# Side-chain swaps in a minibinder against Acb1

The starting design is a 74-residue helical minibinder that rests mainly through its second and third helices on the anti-CBASS protein Acb1 from Alphaproteobacteria. No experimental measurements are used: structures and binding effects alike are computational predictions.

Target sequence: MLTVVRPLANADVVADWARSAGFDDIVPSNWHVTIAKTFEVVDVASLTPDASVLVVPASPGRFIARMGGIIALMFRSVPIATRHRVFRIAGADWEHRDFRPHVTLAVDDRRQLDGVAPFAGDLVFGGEIWSP

Starting binder: MRYEEYFADPENRESVEEFIVEFLRSGGLFGNASKETVKEGLEMILEMNGIVISDEDLDELAEYYLRVVRARAR

Backbone model:
Amino acid sequence: MLTVVRPLANADVVADWARSAGFDDIVPSNWHVTIAKTFEVVDVASLTPDASVLVVPASPGRFIARMGGIIALMFRSVPIATRHRVFRIAGADWEHRDFRPHVTLAVDDRRQLDGVAPFAGDLVFGGEIWSP
Amino acid sequence: MRYEEYFADPENRESVEEFIVEFLRSGGLFGNASKETVKEGLEMILEMNGIVISDEDLDELAEYYLRVVRARAR
Repeated sequence: MLTVVRPLANADVVADWARSAGFDDIVPSNWHVTIAKTFEVVDVASLTPDASVLVVPASPGRFIARMGGIIALMFRSVPIATRHRVFRIAGADWEHRDFRPHVTLAVDDRRQLDGVAPFAGDLVFGGEIWSP
Repeated sequence: MRYEEYFADPENRESVEEFIVEFLRSGGLFGNASKETVKEGLEMILEMNGIVISDEDLDELAEYYLRVVRARAR
């Protein structure tokens, strides 16, 4: 199995918001975005981990969502979506119906989420970490 | 992928419906959905998946989901 993630490099800034919003379940150093996760044999000989920092600038249209038993900060990023597709073209599968970039904040314990404002500042992601 | 192929699958259509519901709920708009806010949620998921759609077809898709989410809100 191959898992490709980018850790959230400005987690301390996001943690200030997360505390005010009631998210303290996951240690901020563990926050990340998943780029690819696959059991299929991928032609990785032509791919290497992208070590560059990726900034997702402050932008509208983020939201807090429940999905599959988790609570996540949902956001958009064309570079992240493009990188996901690079893995798909190289043979990676994806167990979901579509790609929805997000940062998992908590296990869903049925807490009230109505009116929780999403973090609106820059999301600074570190280089890719590939795990077998 | 073309948007027609993706949305022809009822499971994909339902999955996108749940996405739109969560988008609206987080914004406090679930009981007051508009075509414009539904379009915002659709644009997000379509863009992240490289699904190309005309403005005219996006309007029609948004009208469909607006009807669905309004029925669901009550």

On helix 2, binder F19, F23 and S26 lie against F63 in a target strand, and E22 hydrogen-bonds to the backbone of target R66. On helix 3, binder M44 and M48 cover a patch that includes target F63, M74 to V78 and P101. Binder Y6, D9, E11, N12, S15, I45 and N49 meet the target loop from R97 to R100. Each variant is built on and compared with the template, the best design so far.

## 1. Y6->F

Binder Y6, on helix 1, packs against target D98 and hydrogen-bonds to it. Y6->F is predicted to leave the binder's hold on the target much looser. The variant has no reliable pose. Phenylalanine keeps the ring but lacks the hydroxyl, which suggests that this polar group helps anchor the target loop. The starting design remains the template.

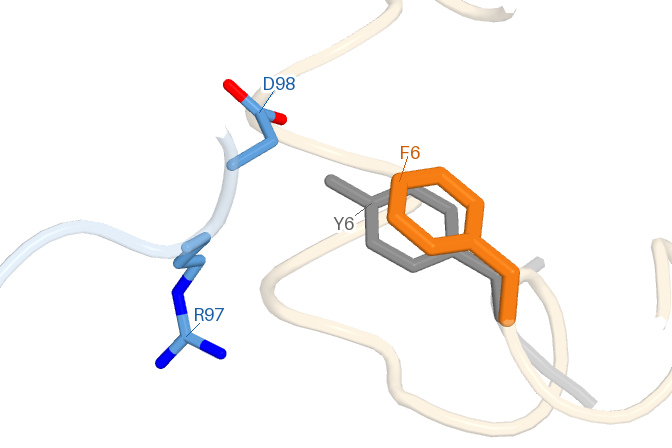
Y6->F laid onto the earlier pose beside target R97 and D98, with the old side chain gray, the new one orange and target residues blue. Here and below, any dashes link polar atoms that lie close in one sampled model; only those that persist from model to model count as bonds in the text.

## 2. Y6->D + E22->Y

Binder Y6 contacts target D98, while E22 rests on target A65 and bonds to the R66 backbone. The predicted direction of binding is sharply downward. The binder adopts a different pose, with D6 forming a salt bridge to target R76 and Y22 lying on target L47, V86 and I89. Losing the original polar anchors may release it, though the swaps cannot be judged separately. Neither is kept.

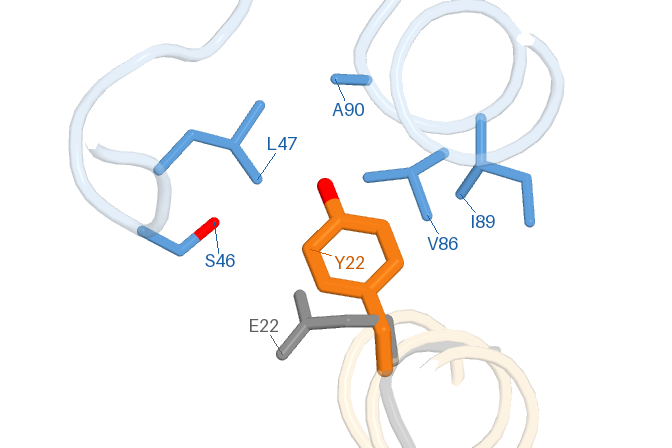
E22->Y near target S46, L47, V86, I89 and A90, with the old binder laid onto the new pose.

## 3. F19->L

Binder F19, on helix 2, packs against target F63 and R100. In the model, F19->L greatly weakens binding, and it is dropped. No dependable placement emerges. Leucine is hydrophobic too, but it probably cannot replace a broad aromatic face against a phenyl ring and an arginine.

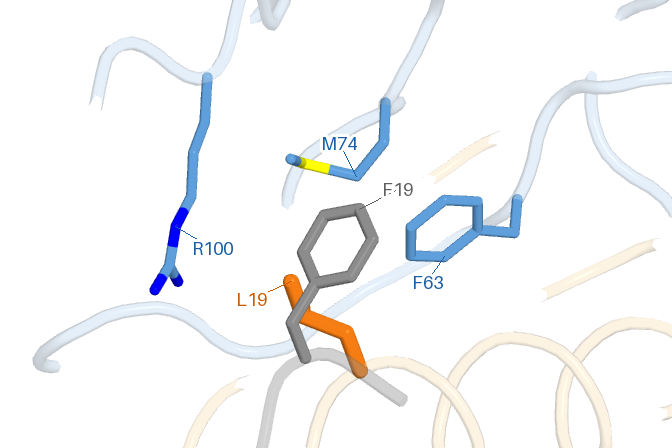
F19->L with target F63, M74 and R100.

## 4. V16->I + N49->Y

Binder V16 only grazes target D98 and R100; N49, on helix 3, packs on target D98 and F99 and bonds to the F99 backbone. Set against the template, the variant's computed binding is far inferior, and it is discarded. Its position on the target is uncertain. Both swaps add bulk beside the same loop and one removes an amide, so crowding or a lost hydrogen bond could be responsible.

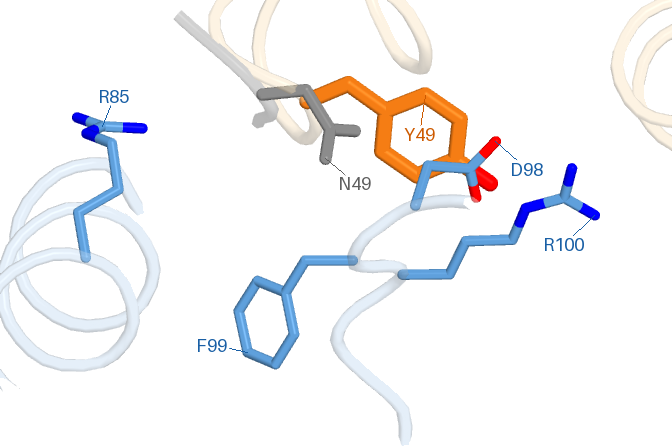
N49->Y laid onto the earlier pose, with target R85, D98, F99 and R100.

## 5. M44->W

Binder M44, on helix 3, lies against target F63, M74, F75 and R76. M44->W is expected to leave the binder better able to bind. Tryptophan retains those neighbours, reaches target G61, R100 and P101, and hydrogen-bonds to the G61 backbone. The large indole probably fills this partly hydrophobic patch more completely, with its NH supplying a donor that methionine lacks. This variant becomes the template.

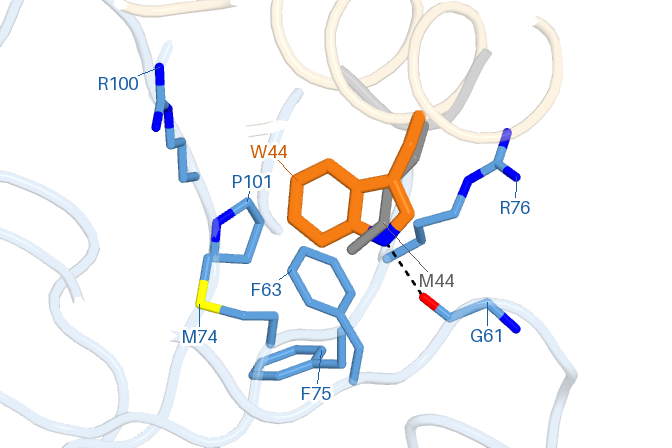
M44->W with target G61, F63, M74, F75, R76, R100 and P101.

## 6. N12->D + S15->V

On helix 2, binder N12 hydrogen-bonds to target R97, and S15 bonds to target R100 through both side chain and backbone. The variant is predicted to lose much of its affinity and is not kept. It cannot be placed with confidence. Both swaps alter hydrogen bonding to the target loop, and this pairing alone cannot show which matters.

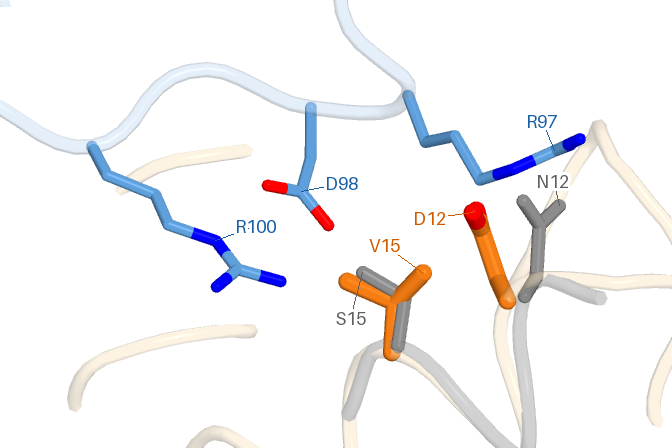
N12->D + S15->V laid onto the earlier pose, with target R97, D98 and R100.

## 7. E18->N

Binder E18, on helix 2, makes no persistent contact with the target. E18->N leaves the modelled hold about as it was. Asparagine also finds no steady partner, so the lost charge apparently matters little. The template keeps E18.

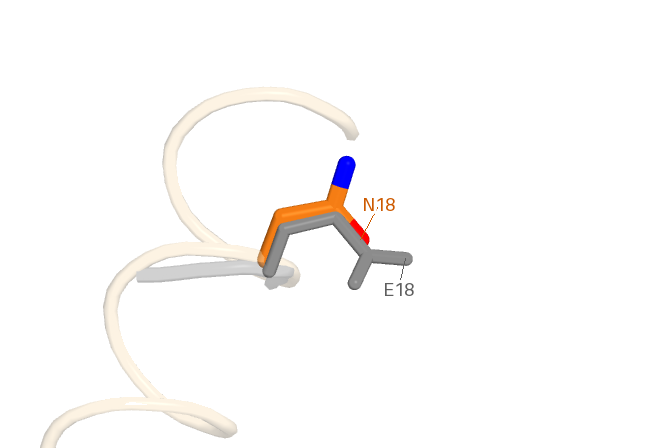
E18->N, with no target residue close enough to be drawn.

## 8. N49->R

Binder N49 sits against target D98 and F99, bonded to the F99 backbone. Predicted binding moves steeply downward with N49->R, which is discarded. No credible pose results. Although arginine could in principle pair with target D98, it is probably too long to reproduce the close backbone contact of asparagine.

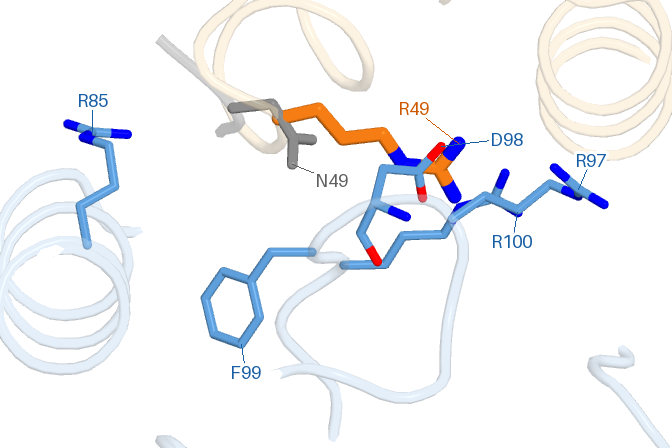
N49->R laid onto the earlier pose, with target R85, R97, D98, F99 and R100.

## 9. S15->V + G27->R

Binder S15 hydrogen-bonds to target R100, while G27, further along helix 2, has no lasting target contact. Together the swaps strengthen computed binding. V15 gives up the side-chain hydrogen bond, keeps its backbone bond to target R100 and packs against target R97. R27 merely brushes target G61, and binder S26 loses its bond to the target I64 backbone. Nonpolar packing on the arginine stem may help, as may replacing a flexible glycine in a helix, but neither swap can be credited alone. Both join W44 in the template.

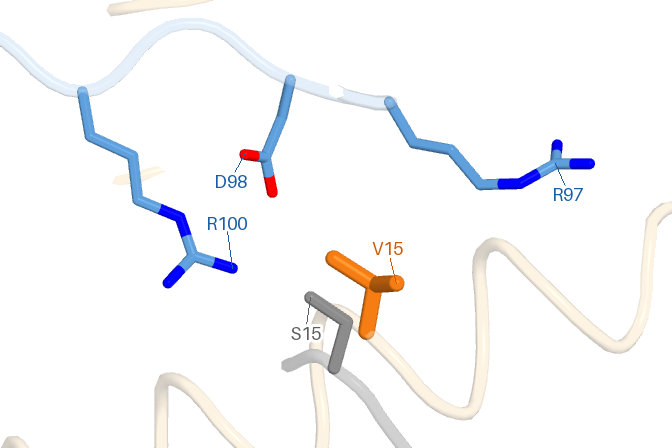
S15->V with target R97, D98 and R100.

## 10. E11->D + N12->H

Binder E11 packs on target R97 and forms a salt bridge with it, and N12 hydrogen-bonds to the same arginine. The variant's predicted binding is essentially indistinguishable from the template's. D11 and H12 only skim target R97, binder D9 loses its salt bridge to it, and binder I45 leaves target D98. Binder E14, however, gains a salt bridge to target R97, which may compensate. Neither swap is carried forward.

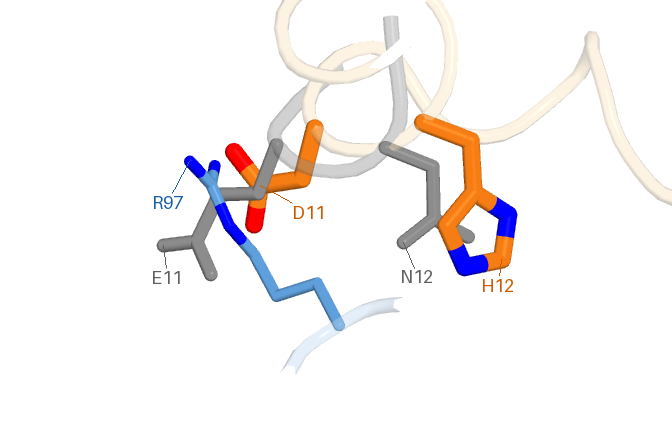
E11->D + N12->H with target R97.

## 11. S34->T + E43->D

Binder S34 lies in a loop without steady target contact, and E43, on helix 3, has only a glancing contact with target R76. The variant is expected to be about as able to bind as the template. T34 stays clear, while D43 forms a salt bridge with target R76. That pair may add little because binder E47 already engages this arginine. The template is unchanged.

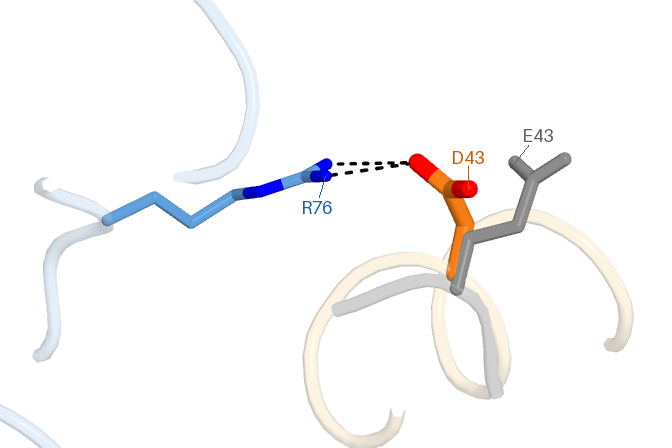
E43->D with target R76.

## 12. N49->D

Binder N49 packs on target D98 and F99 and hydrogen-bonds to the latter's backbone. N49->D is predicted to cost a great deal of affinity and is dropped. The pose is unresolved. Aspartate is nearly the same size, but lacks the amide donor and brings negative charge next to target D98. Taken with the tyrosine and arginine variants, this points to a need for a small, neutral hydrogen-bond donor.

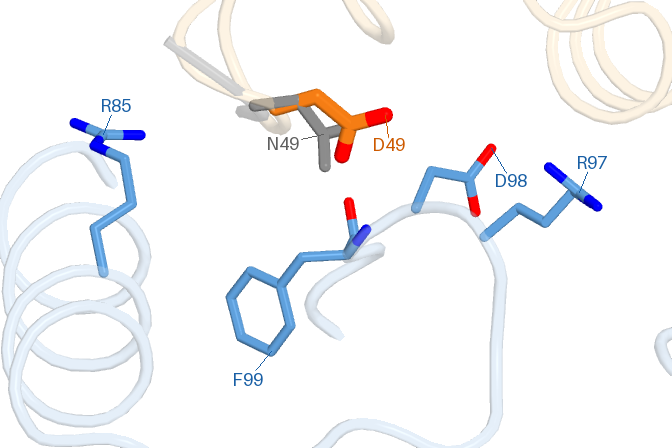
N49->D laid onto the earlier pose, with target R85, R97, D98 and F99.

## 13. E18->N

Binder E18 still has no regular target partner in the template that now carries V15 and R27. The swap leaves the predicted hold much the same. N18 again stays off the interface, consistent with a tolerant position, and is not adopted.

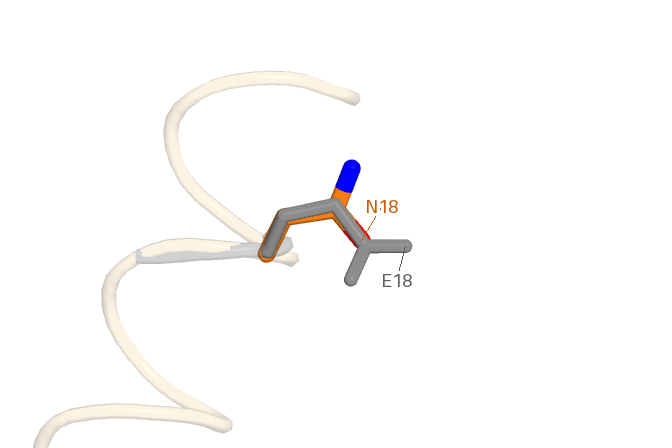
E18->N, with no target residue near enough to appear.

## 14. W44->Y

Binder W44 bonds to the target G61 backbone and packs on target G61, F63, M74, F75, R76, R100 and P101. Computed binding shifts strongly downward, so W44 stays. Tyrosine retains much of the packing and bonds to the backbones of target F75 and P101, but loses target G61; binder V15 also loses its backbone bond to target R100. The shape of the indole and the placement of its donor appear to matter more than aromaticity alone.

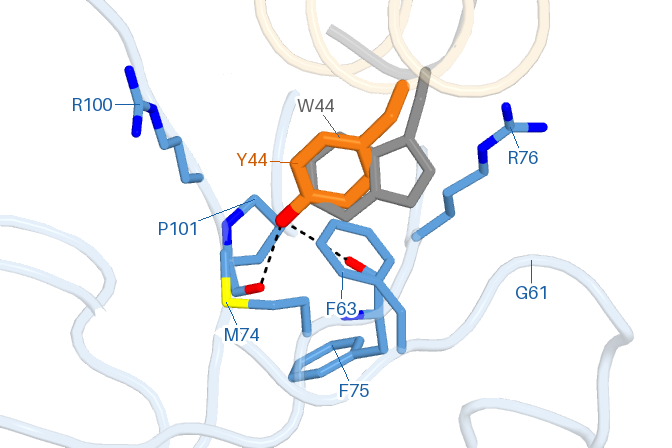
W44->Y with target G61, F63, M74, F75, R76, R100 and P101.

## 15. N12->D

Binder N12 hydrogen-bonds to target R97. N12->D weakens modelled binding and is not kept. Aspartate makes a salt bridge with that arginine, but the backbone bond from binder V15 to target R100 disappears. The new charge may draw the loop into a less favorable arrangement. Since neutral histidine is tolerated here in variant 10, and V15 in variant 9, D12 plausibly contributes to the loss in variant 6.

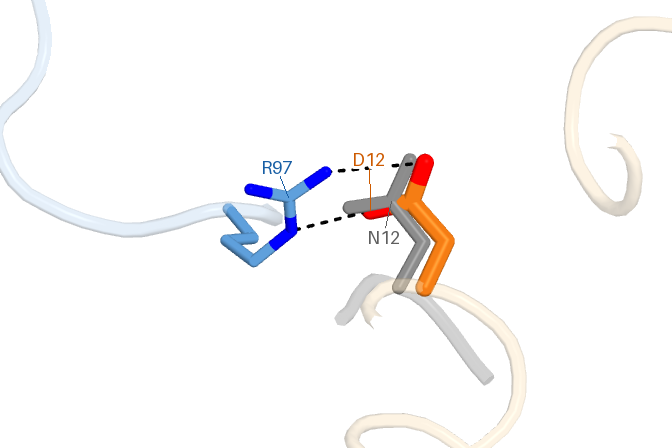
N12->D with target R97.

## 16. S54->T

Binder S54 occupies a loop after helix 3 and has no stable target contact. Against the template, the variant's predicted binding is practically identical. T54 likewise contacts nothing steadily, so its extra methyl group probably has no bearing on the interface. The template retains S54.

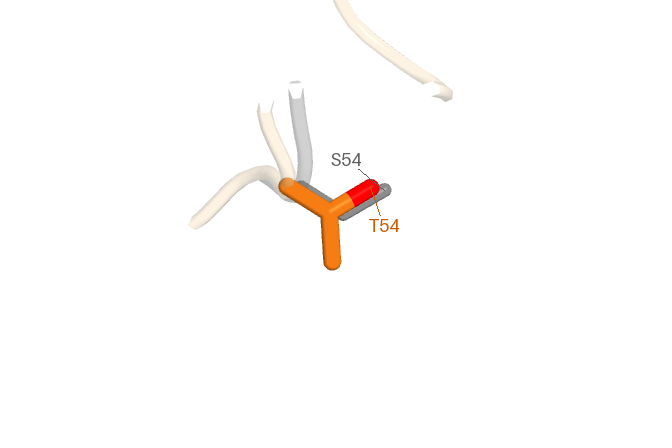
S54->T, with no target residue within drawing range.

## 17. W44->M + M48->Q

Binder W44 spans the patch between target G61 and P101. M48 packs on target R76, S77, V78, A81 and P101, and its backbone bonds to target R85. The variant is expected to be far less able to bind and is discarded. It has no trustworthy pose. Reversing the favorable swap of variant 5 probably contributes, and a polar glutamine may suit the nonpolar surface poorly, but its share is unknown.

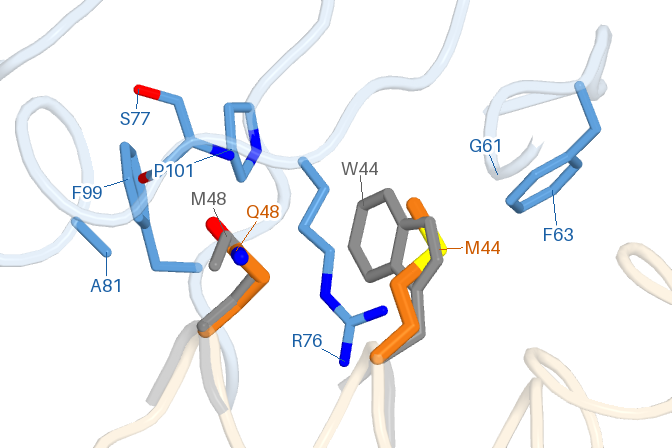
W44->M + M48->Q with target G61, F63, R76, S77, A81, F99 and P101.

## 18. E22->K + M48->F

Binder E22 packs on target A65 and R66 and bonds to the R66 backbone, while M48 nestles among target R76 to V78, A81 and P101. The variant is predicted to lose affinity heavily, and neither swap is kept. No placement is convincing. Lysine cannot accept a backbone hydrogen bond and brings positive charge near an arginine; rigid phenylalanine may not fit where methionine bends. Either could account for the result.

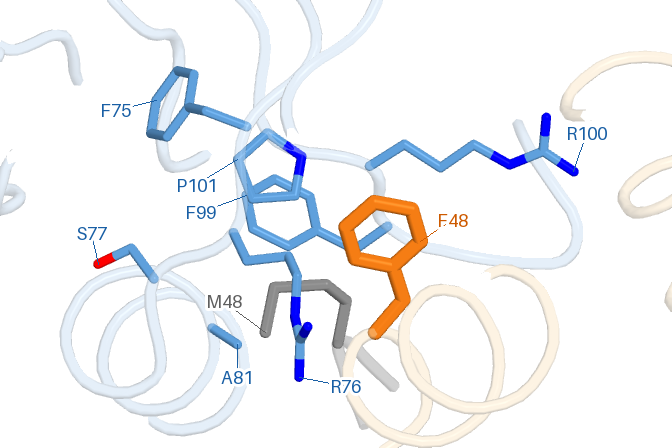
M48->F with target F75, R76, S77, A81, F99, R100 and P101.

## 19. Y6->M + E47->W

In this template, binder Y6 bonds to the target R97 backbone, and E47 forms a salt bridge with target R76 while packing on target V78. The swaps leave the predicted hold far looser and are dropped. The pose is poorly defined. Methionine lacks the hydroxyl, as phenylalanine does in variant 1, and tryptophan cannot form the salt bridge, so both may contribute.

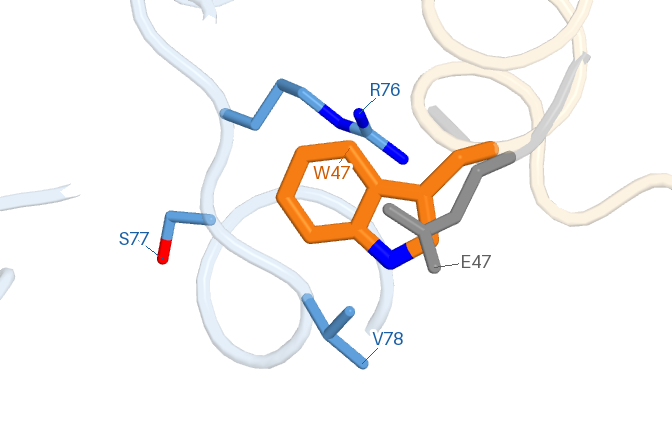
E47->W laid onto the earlier pose, with target R76, S77 and V78.

## Final design and the preferences of Acb1

The best design is variant 9, which carries S15->V + G27->R + M44->W. It has a confidently modelled interface and is predicted to bind better than the starting design.

Final binder: MRYEEYFADPENREVVEEFIVEFLRSRGLFGNASKETVKEGLEWILEMNGIVISDEDLDELAEYYLRVVRARAR

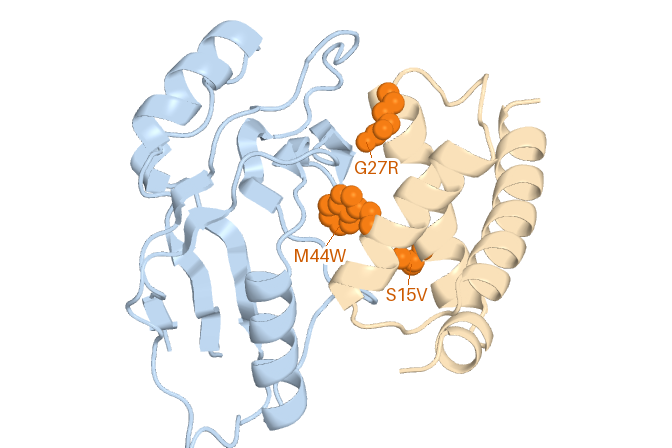
The whole final complex, with the target pale blue, the binder pale orange and the side chains that differ from the start shown as orange spheres.

The predictions favor an aromatic core: tryptophan at binder position 44, reaching from target F63 and M74 to the G61 backbone, and phenylalanine at 19, against target F63 and R100. Around it they favor precise polar contacts with the target loop from R97 to R100, supplied by the hydroxyl of binder Y6 and the small neutral amide of N49. Binder position 12 does best uncharged, with an acidic residue nearby to meet target R97. V15 and R27 are favored as a pair.

Flexible, nonpolar M48 and acidic E22 and E47 are also worth retaining in the binder, although each is changed only alongside another swap. Binder positions 18, 34, 43 and 54 tolerate the mild swaps tried. The predictions argue against shrinking the aromatics at 19 and 44, removing the hydroxyl at 6, or putting charge or bulk at 49. They also give no support for adding salt bridges for their own sake, since the variants that gain one are modelled to bind no better, and sometimes worse.